Binder variants against Moraxellaceae Gp37

The target is the Gp37 protein from Moraxellaceae.

Target sequence: MSQDQDIIEDYLARLKASHPHLSVIPTPDKPSSYALRHSIGELLVQYASSDYVDPTTTGGDYIGAPLRDLPQRRRLNIQITVVVKSLSGAHGATEVLSTVRNSLKKFRPRHCLTQVYFTGEGFLSENQGVWHYGLKTAVEKWEK

Starting binder: SIEEQLDYYRDQLEYYQEMLEWFQRVLRKILNSKHPKKYRKLRRFVERQIADMKRRVRHAKRKIRELLS

Here is the predicted structure of the unmutated complex.
Amino acid sequence: MSQDQDIIEDYLARLKASHPHLSVIPTPDKPSSYALRHSIGELLVQYASSDYVDPTTTGGDYIGAPLRDLPQRRRLNIQITVVVKSLSGAHGATEVLSTVRNSLKKFRPRHCLTQVYFTGEGFLSENQGVWHYGLKTAVEKWEK
Amino acid sequence: SIEEQLDYYRDQLEYYQEMLEWFQRVLRKILNSKHPKKYRKLRRFVERQIADMKRRVRHAKRKIRELLS
């Protein structure tokens, strides 16, 4: 199992532990604004992107073979989509976003040099009373 | 659970040890190069990473020892 998949599994496990009343799954292959597995709501975890740090900017002018062996710093961007049926209340978008943020505080997945941190949050879509909000997170590691 | 925490720190320890060994290999290549003084900035960067990985290794080992006691 890849390091990236281990990181996703650690997110899933953390969120399942803090939200036993929600469906917590990887984002399904089928893009769906209504993929609720529970009547209350879902949390979808998705690898979104990575940013790689150019080695020439981290340590000055590198010449020769040592640069080729240097591991590259990588930021993994992982999105959590909150899928709920209301904006307010105990199971509404605002409250669930808050509890998800709290669950991920002081959280470091396997293979990571940093704790998870937040890079953005916002409305994604609404379809027939089903609201999708995204929480953008990041974590950093060395790539060999 | 204690077993889950042990699995976590053992995985972290393995990762940090692997990265420590990788950066130590890079340092050896720098020091054994024809012109090691040309790589002064790279050497300092690598030495900082080695120190960071050593701290992380010590921390993980300590947590494992605590969980086993």

Every structure and binding effect described here is computed, and none is measured.

1. On the binder's first helix, D11 forms a salt bridge with target R110. Is D11T better than the start, worse or tied? Far better, by prediction, and it becomes the reference for comparison. T11 still rests on R110, while binder Q12 shifts its hydrogen bonding from the backbone of target P109 to that of H111 and C112. This rearrangement may outweigh the lost charge pair.

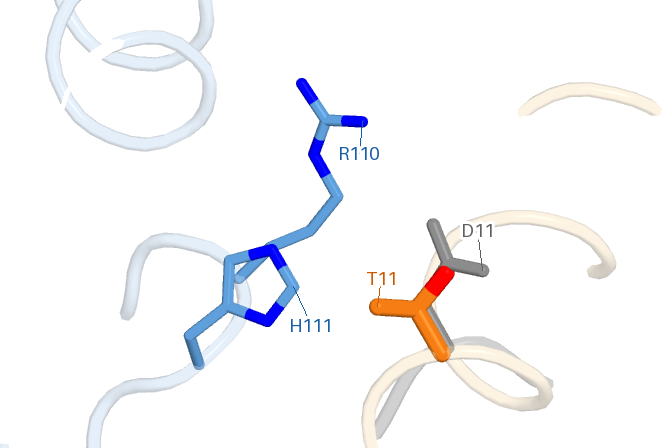
D11T beside target R110 and H111, with the old side chain gray, the new one orange and target residues blue. The close-ups each come from a single predicted structure, whose polar contacts are dashed; the discussion ignores those that don't recur across predictions.

2. Binder Y8 touches target R110 and hydrogen-bonds to the R108 backbone. What does Y8W mean for engagement? Probably far weaker engagement. W8 keeps both interactions and adds packing against R108, so the contacts do not explain the loss.

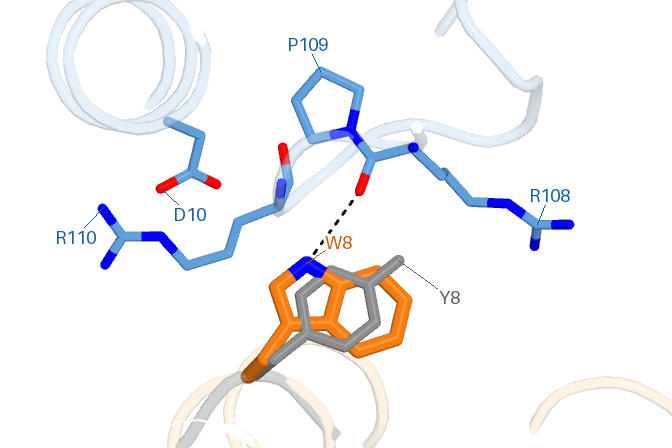
Y8W beside target R108, P109 and R110.

3. Binder W22 lies against target P71 and K144 and hydrogen-bonds to the D69 backbone. How does W22F look? Poor: predicted binding deteriorates sharply. The variant cannot be placed reliably on the target, leaving the cause uncertain.

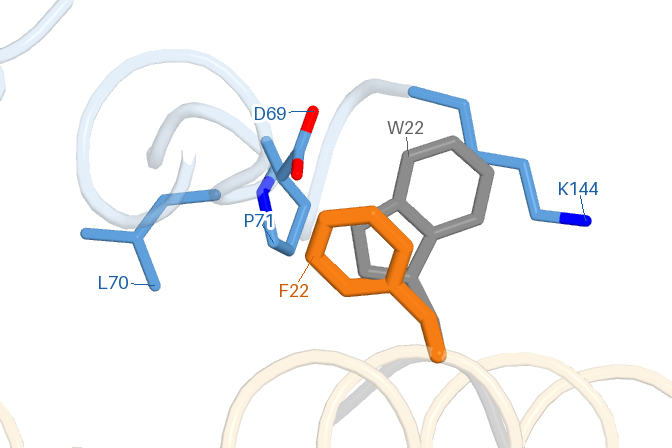
W22F, overlaid on the earlier design's pose, near target D69, P71 and K144.

4. Does W22A, which removes that same ring from target P71 and K144, enhance affinity? Yes, predicted affinity is enhanced, and this becomes the reference. A22 only grazes P71, binder M19 leaves it, and binder V26 gains contact with target P66. Neither the ring nor its hydrogen bond appears essential.

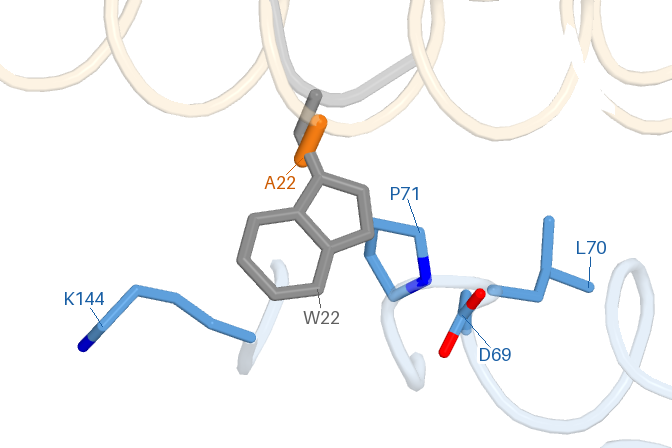
W22A near target D69, P71 and K144.

5. Binder Y15 contacts target H111, L113 and W142, binder E18 pairs with target K144, and binder M19 touches W142 and K144. Is it fair to claim that Y15Q, E18Y and M19V together improve binding? No, predicted binding is worse. Q15 hydrogen-bonds to target Q3 and the W142 backbone, but the Y15 ring packing and E18 salt bridge disappear, and V19 reaches only W142. Any of these losses could contribute.

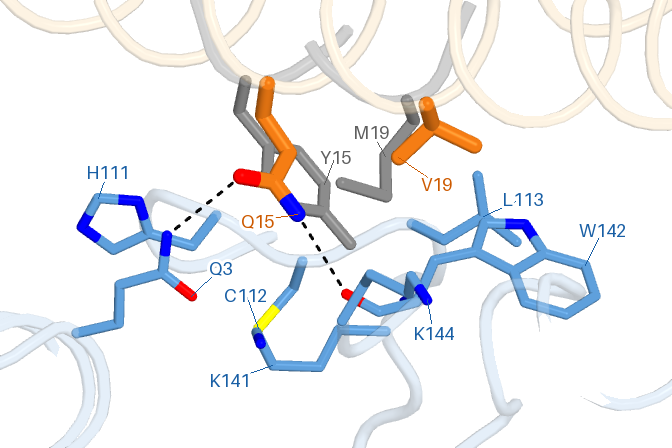
Y15Q and M19V near target Q3, H111, W142 and K144.

6. On the binder's second helix, K38 brushes target Y62. What happens to affinity with K38F? Computed affinity holds about steady, and the reference stays. F38 settles against Y62, a contact that apparently adds little.

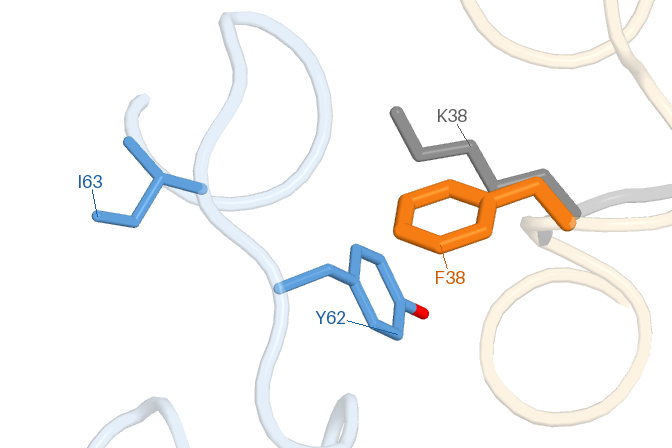
K38F beside target Y62 and I63.

7. Binder V26 sits against target P66, D69 and L70. Is V26W better, worse or tied? Worse, as modelled. W26 adds contact with target L67 and a hydrogen bond to the D69 backbone, but binder K29, I30 and L42 lose their packing on D69, P66 and L70, respectively. The large ring may displace its neighbors.

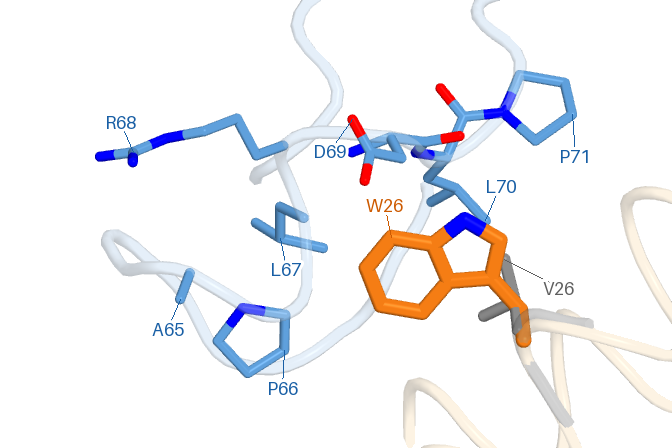
V26W among target P66, L67, D69 and L70.

8. Binder Q12 hydrogen-bonds to the target backbone at H111 and C112, binder R56 does so at L113, and binder A22 grazes target P71. What follows from Q12V, A22V and R56K? Engagement is predicted to be far weaker, with no dependable bound arrangement. Valine cannot make glutamine's side-chain hydrogen bonds, a possible cause that this combination does not isolate.

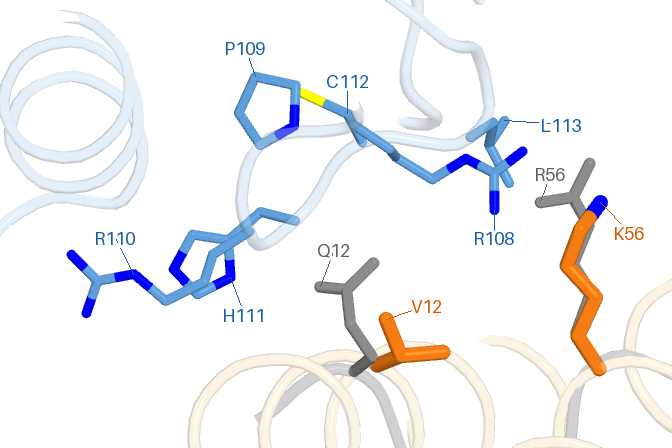
Q12V and R56K, overlaid on the earlier design's pose, along target R108 to L113.

9. Binder Y39 touches target Y62 and P66 and hydrogen-bonds to the I63 backbone. How does Y39F look? Unremarkable: predicted binding is about unchanged, and the reference stays. F39 keeps the ring contacts without the hydrogen bond, suggesting that the hydroxyl is dispensable.

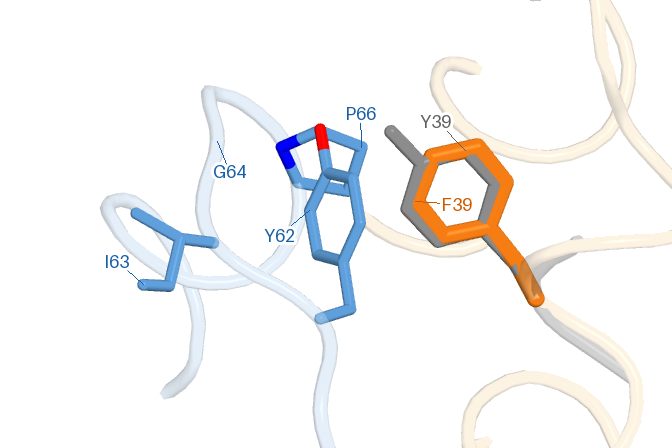
Y39F near target Y62, I63 and P66.

10. Binder Q12 bonds to the target backbone, while binder L42 and F45 share target L70, with F45 also touching target T58 and W142. Do Q12F, L42I and F45Y enhance affinity? No, predicted affinity is greatly diminished. F12 lies against target R108 without the backbone bonds, I42 and Y45 leave L70, and Y45 also loses W142. Both polar and nonpolar losses may matter.

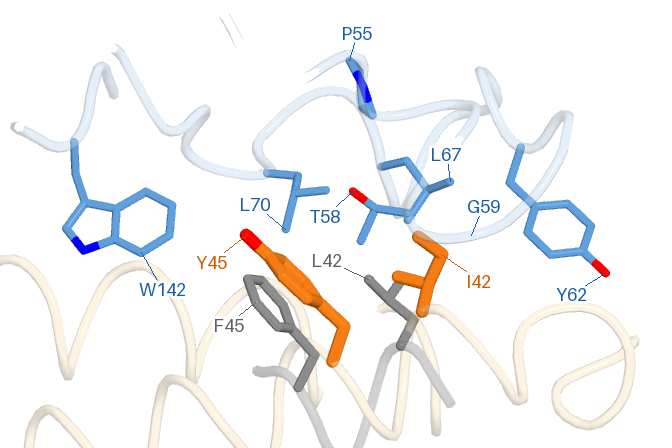
L42I and F45Y near target T58, Y62, L70 and W142.

11. Binder T11 and Q12 touch target R110, and binder K38 brushes target Y62. Can T11Y, Q12F and K38E be claimed to make a better binder? No, it is predicted to bind far worse. Y11 gains hydrogen bonds with target H111, but binder positions 8 and 12 lose theirs to the target backbone. Q12F is again a suspect, though never tested alone.

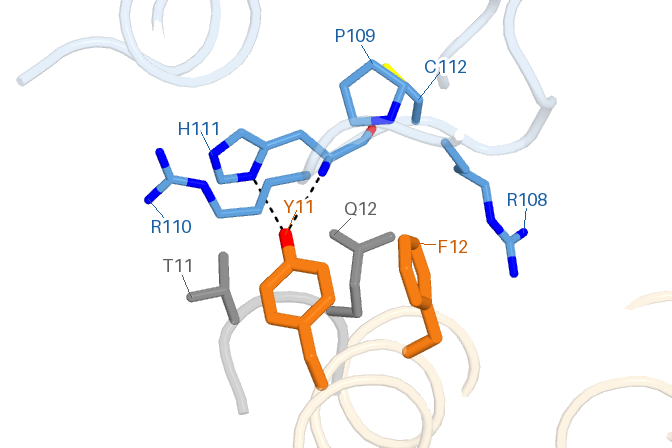
Q12F and T11Y along target R108 to C112.

12. Binder F23 nestles against target L70, P71 and W142. What happens to affinity with F23Y? Predicted affinity falls steeply, and the binder's placement becomes uncertain. This largely nonpolar patch may offer the added hydroxyl no partner.

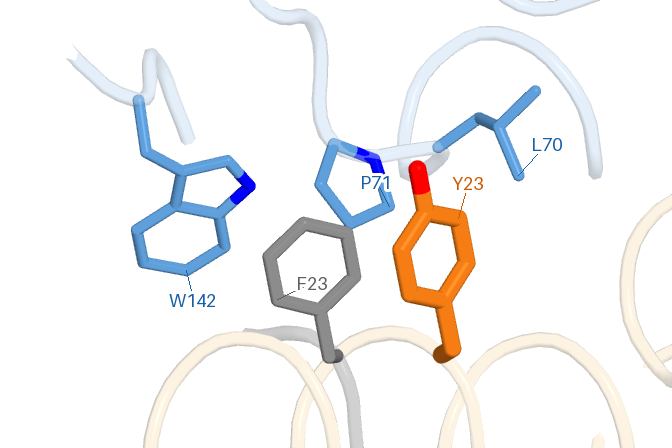
F23Y beside target L70, P71 and W142.

13. Binder Y8 spans target R110 and the R108 backbone. Is Y8I better, worse or tied? Far worse, by prediction. I8 makes no lasting contact, and binder Q12 loses its hold on target R110, H111 and C112. Since tryptophan also fares badly, tyrosine's particular shape may suit this loop.

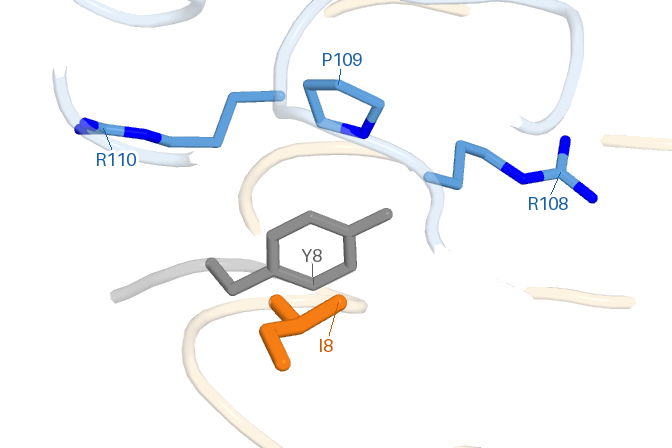
Y8I beside target R108, P109 and R110.

14. Binder V26 touches target P66, D69 and L70, binder R56 bonds to the target L113 backbone, and the binder's terminal S69 has no stable contact. What do V26I, R56M and S69Q mean for engagement? It is expected to weaken greatly. I26 loses P66, M56 loses the backbone bond, and binder Q69 stays unengaged. These losses may outweigh any relief of repulsion between binder R56 and target R108.

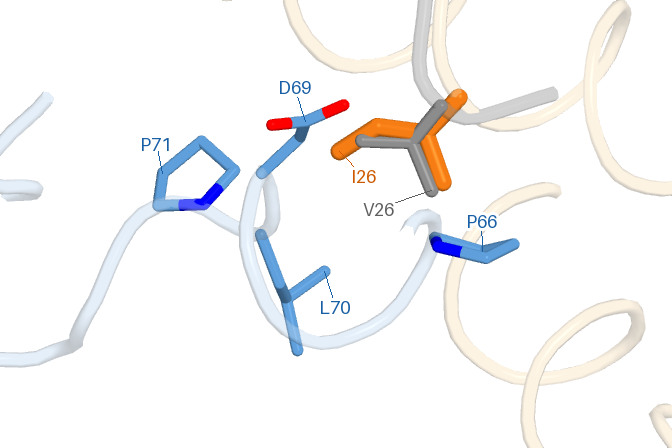
V26I near target P66, D69 and L70.

15. Binder Y16 skims target R108, C112 and L113, binder E18 pairs with target K144, and binder Q49 rests on target W142. How do Y16F, E18W and Q49I look? Poor, with modelled binding far worse. F16 only skims C112, W18 touches K144 without a salt bridge, and I49 scarcely reaches W142. The lost charge pair, shared with variant 5, may contribute.

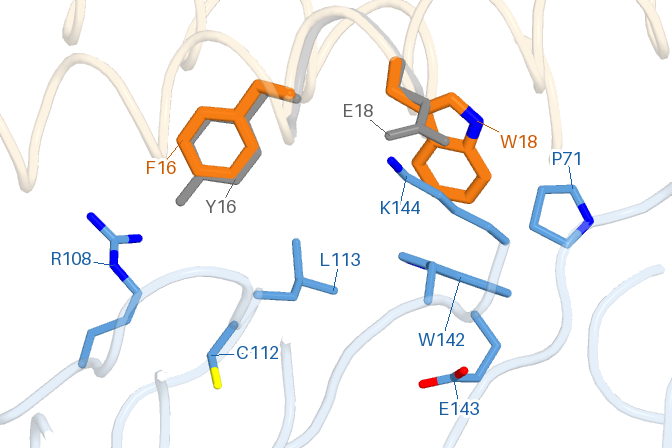
E18W and Y16F near target C112, L113, W142 and K144.

16. Does F23H, replacing the binder's phenyl ring against target L70, P71 and W142, enhance affinity? No, computed affinity is greatly diminished, and no trustworthy placement emerges. As with tyrosine, a more polar ring seems ill suited to this patch.

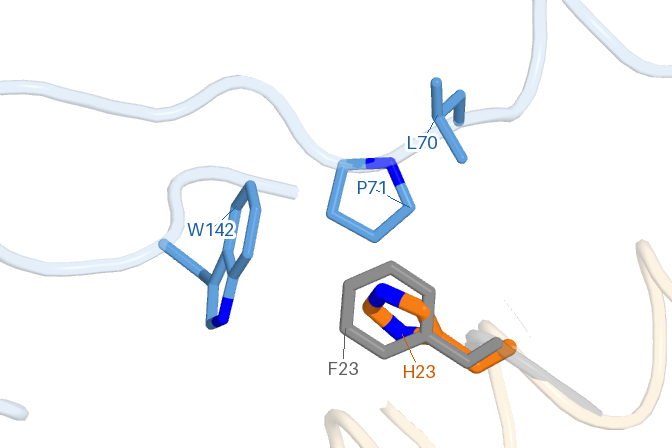
F23H, overlaid on the earlier design's pose, beside target L70, P71 and W142.

17. Binder Y9 has no persistent contact, binder M19 touches target W142 and K144, and binder F45 touches target T58, L70 and W142. Is it fair to claim that Y9W, M19I and F45H improve binding? Yes, predicted binding is better, and all three are kept. W9 grazes target R108, I19 retains methionine's partners, H45 only skims L70 and W142, and binder K41 gains contact with target G59. These contacts do not clearly explain the gain, and no single mutation can be credited.

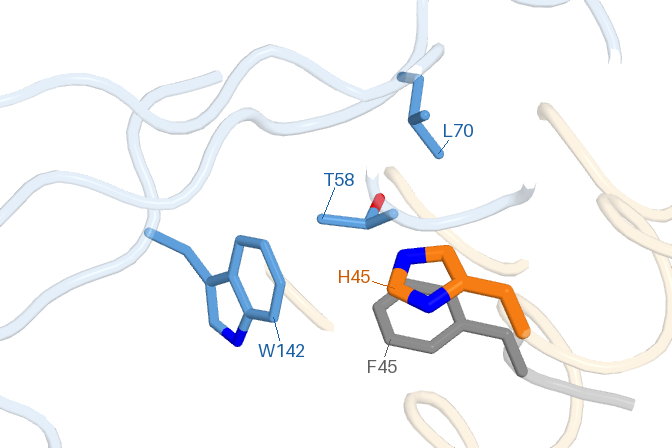
F45H near target T58, L70 and W142.

The best design overall is variant 17, which carries Y9W, D11T, M19I, W22A and F45H and is predicted to bind far better than the start.

Final binder: SIEEQLDYWRTQLEYYQEILEAFQRVLRKILNSKHPKKYRKLRRHVERQIADMKRRVRHAKRKIRELLS

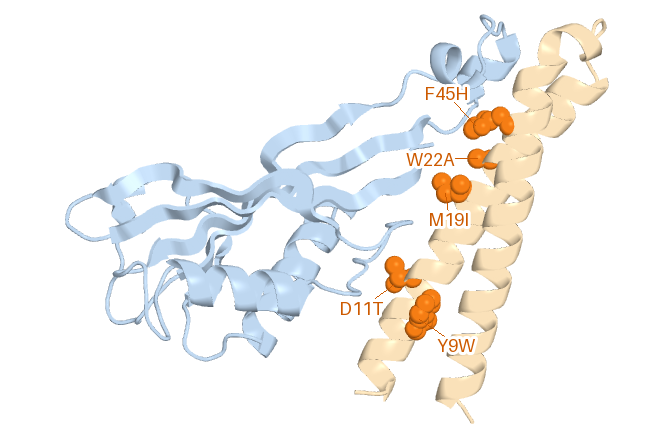
The final complex, with the target pale blue, the binder pale orange and side chains that differ from the start as orange spheres.

What does this target want from a binder? Along the target loop from R108 to L113, the predictions favor side chains that hydrogen-bond to its backbone: binder Y8, Q12, Y15 and R56. Only Y8 is tested alone, so the case for the others rests on combined mutations. At binder position 11, neutral threonine is strongly favored over aspartate, despite the nearby target R110.

Against target L70, P71 and W142, the predictions favor the nonpolar ring of binder F23, flanked by a small alanine at 22 and a compact valine at 26. The best design also places binder I19 and Q49 against target W142 and keeps salt bridges from binder E18 to target K144 and from binder K29 to target D69.

The predictions disfavor polar rings at binder position 23, tryptophan at 26, phenylalanine at 22, and tryptophan or isoleucine at 8, while K38F and Y39F make little difference. Added contacts alone are a poor guide to predicted binding, especially when neighboring residues lose theirs.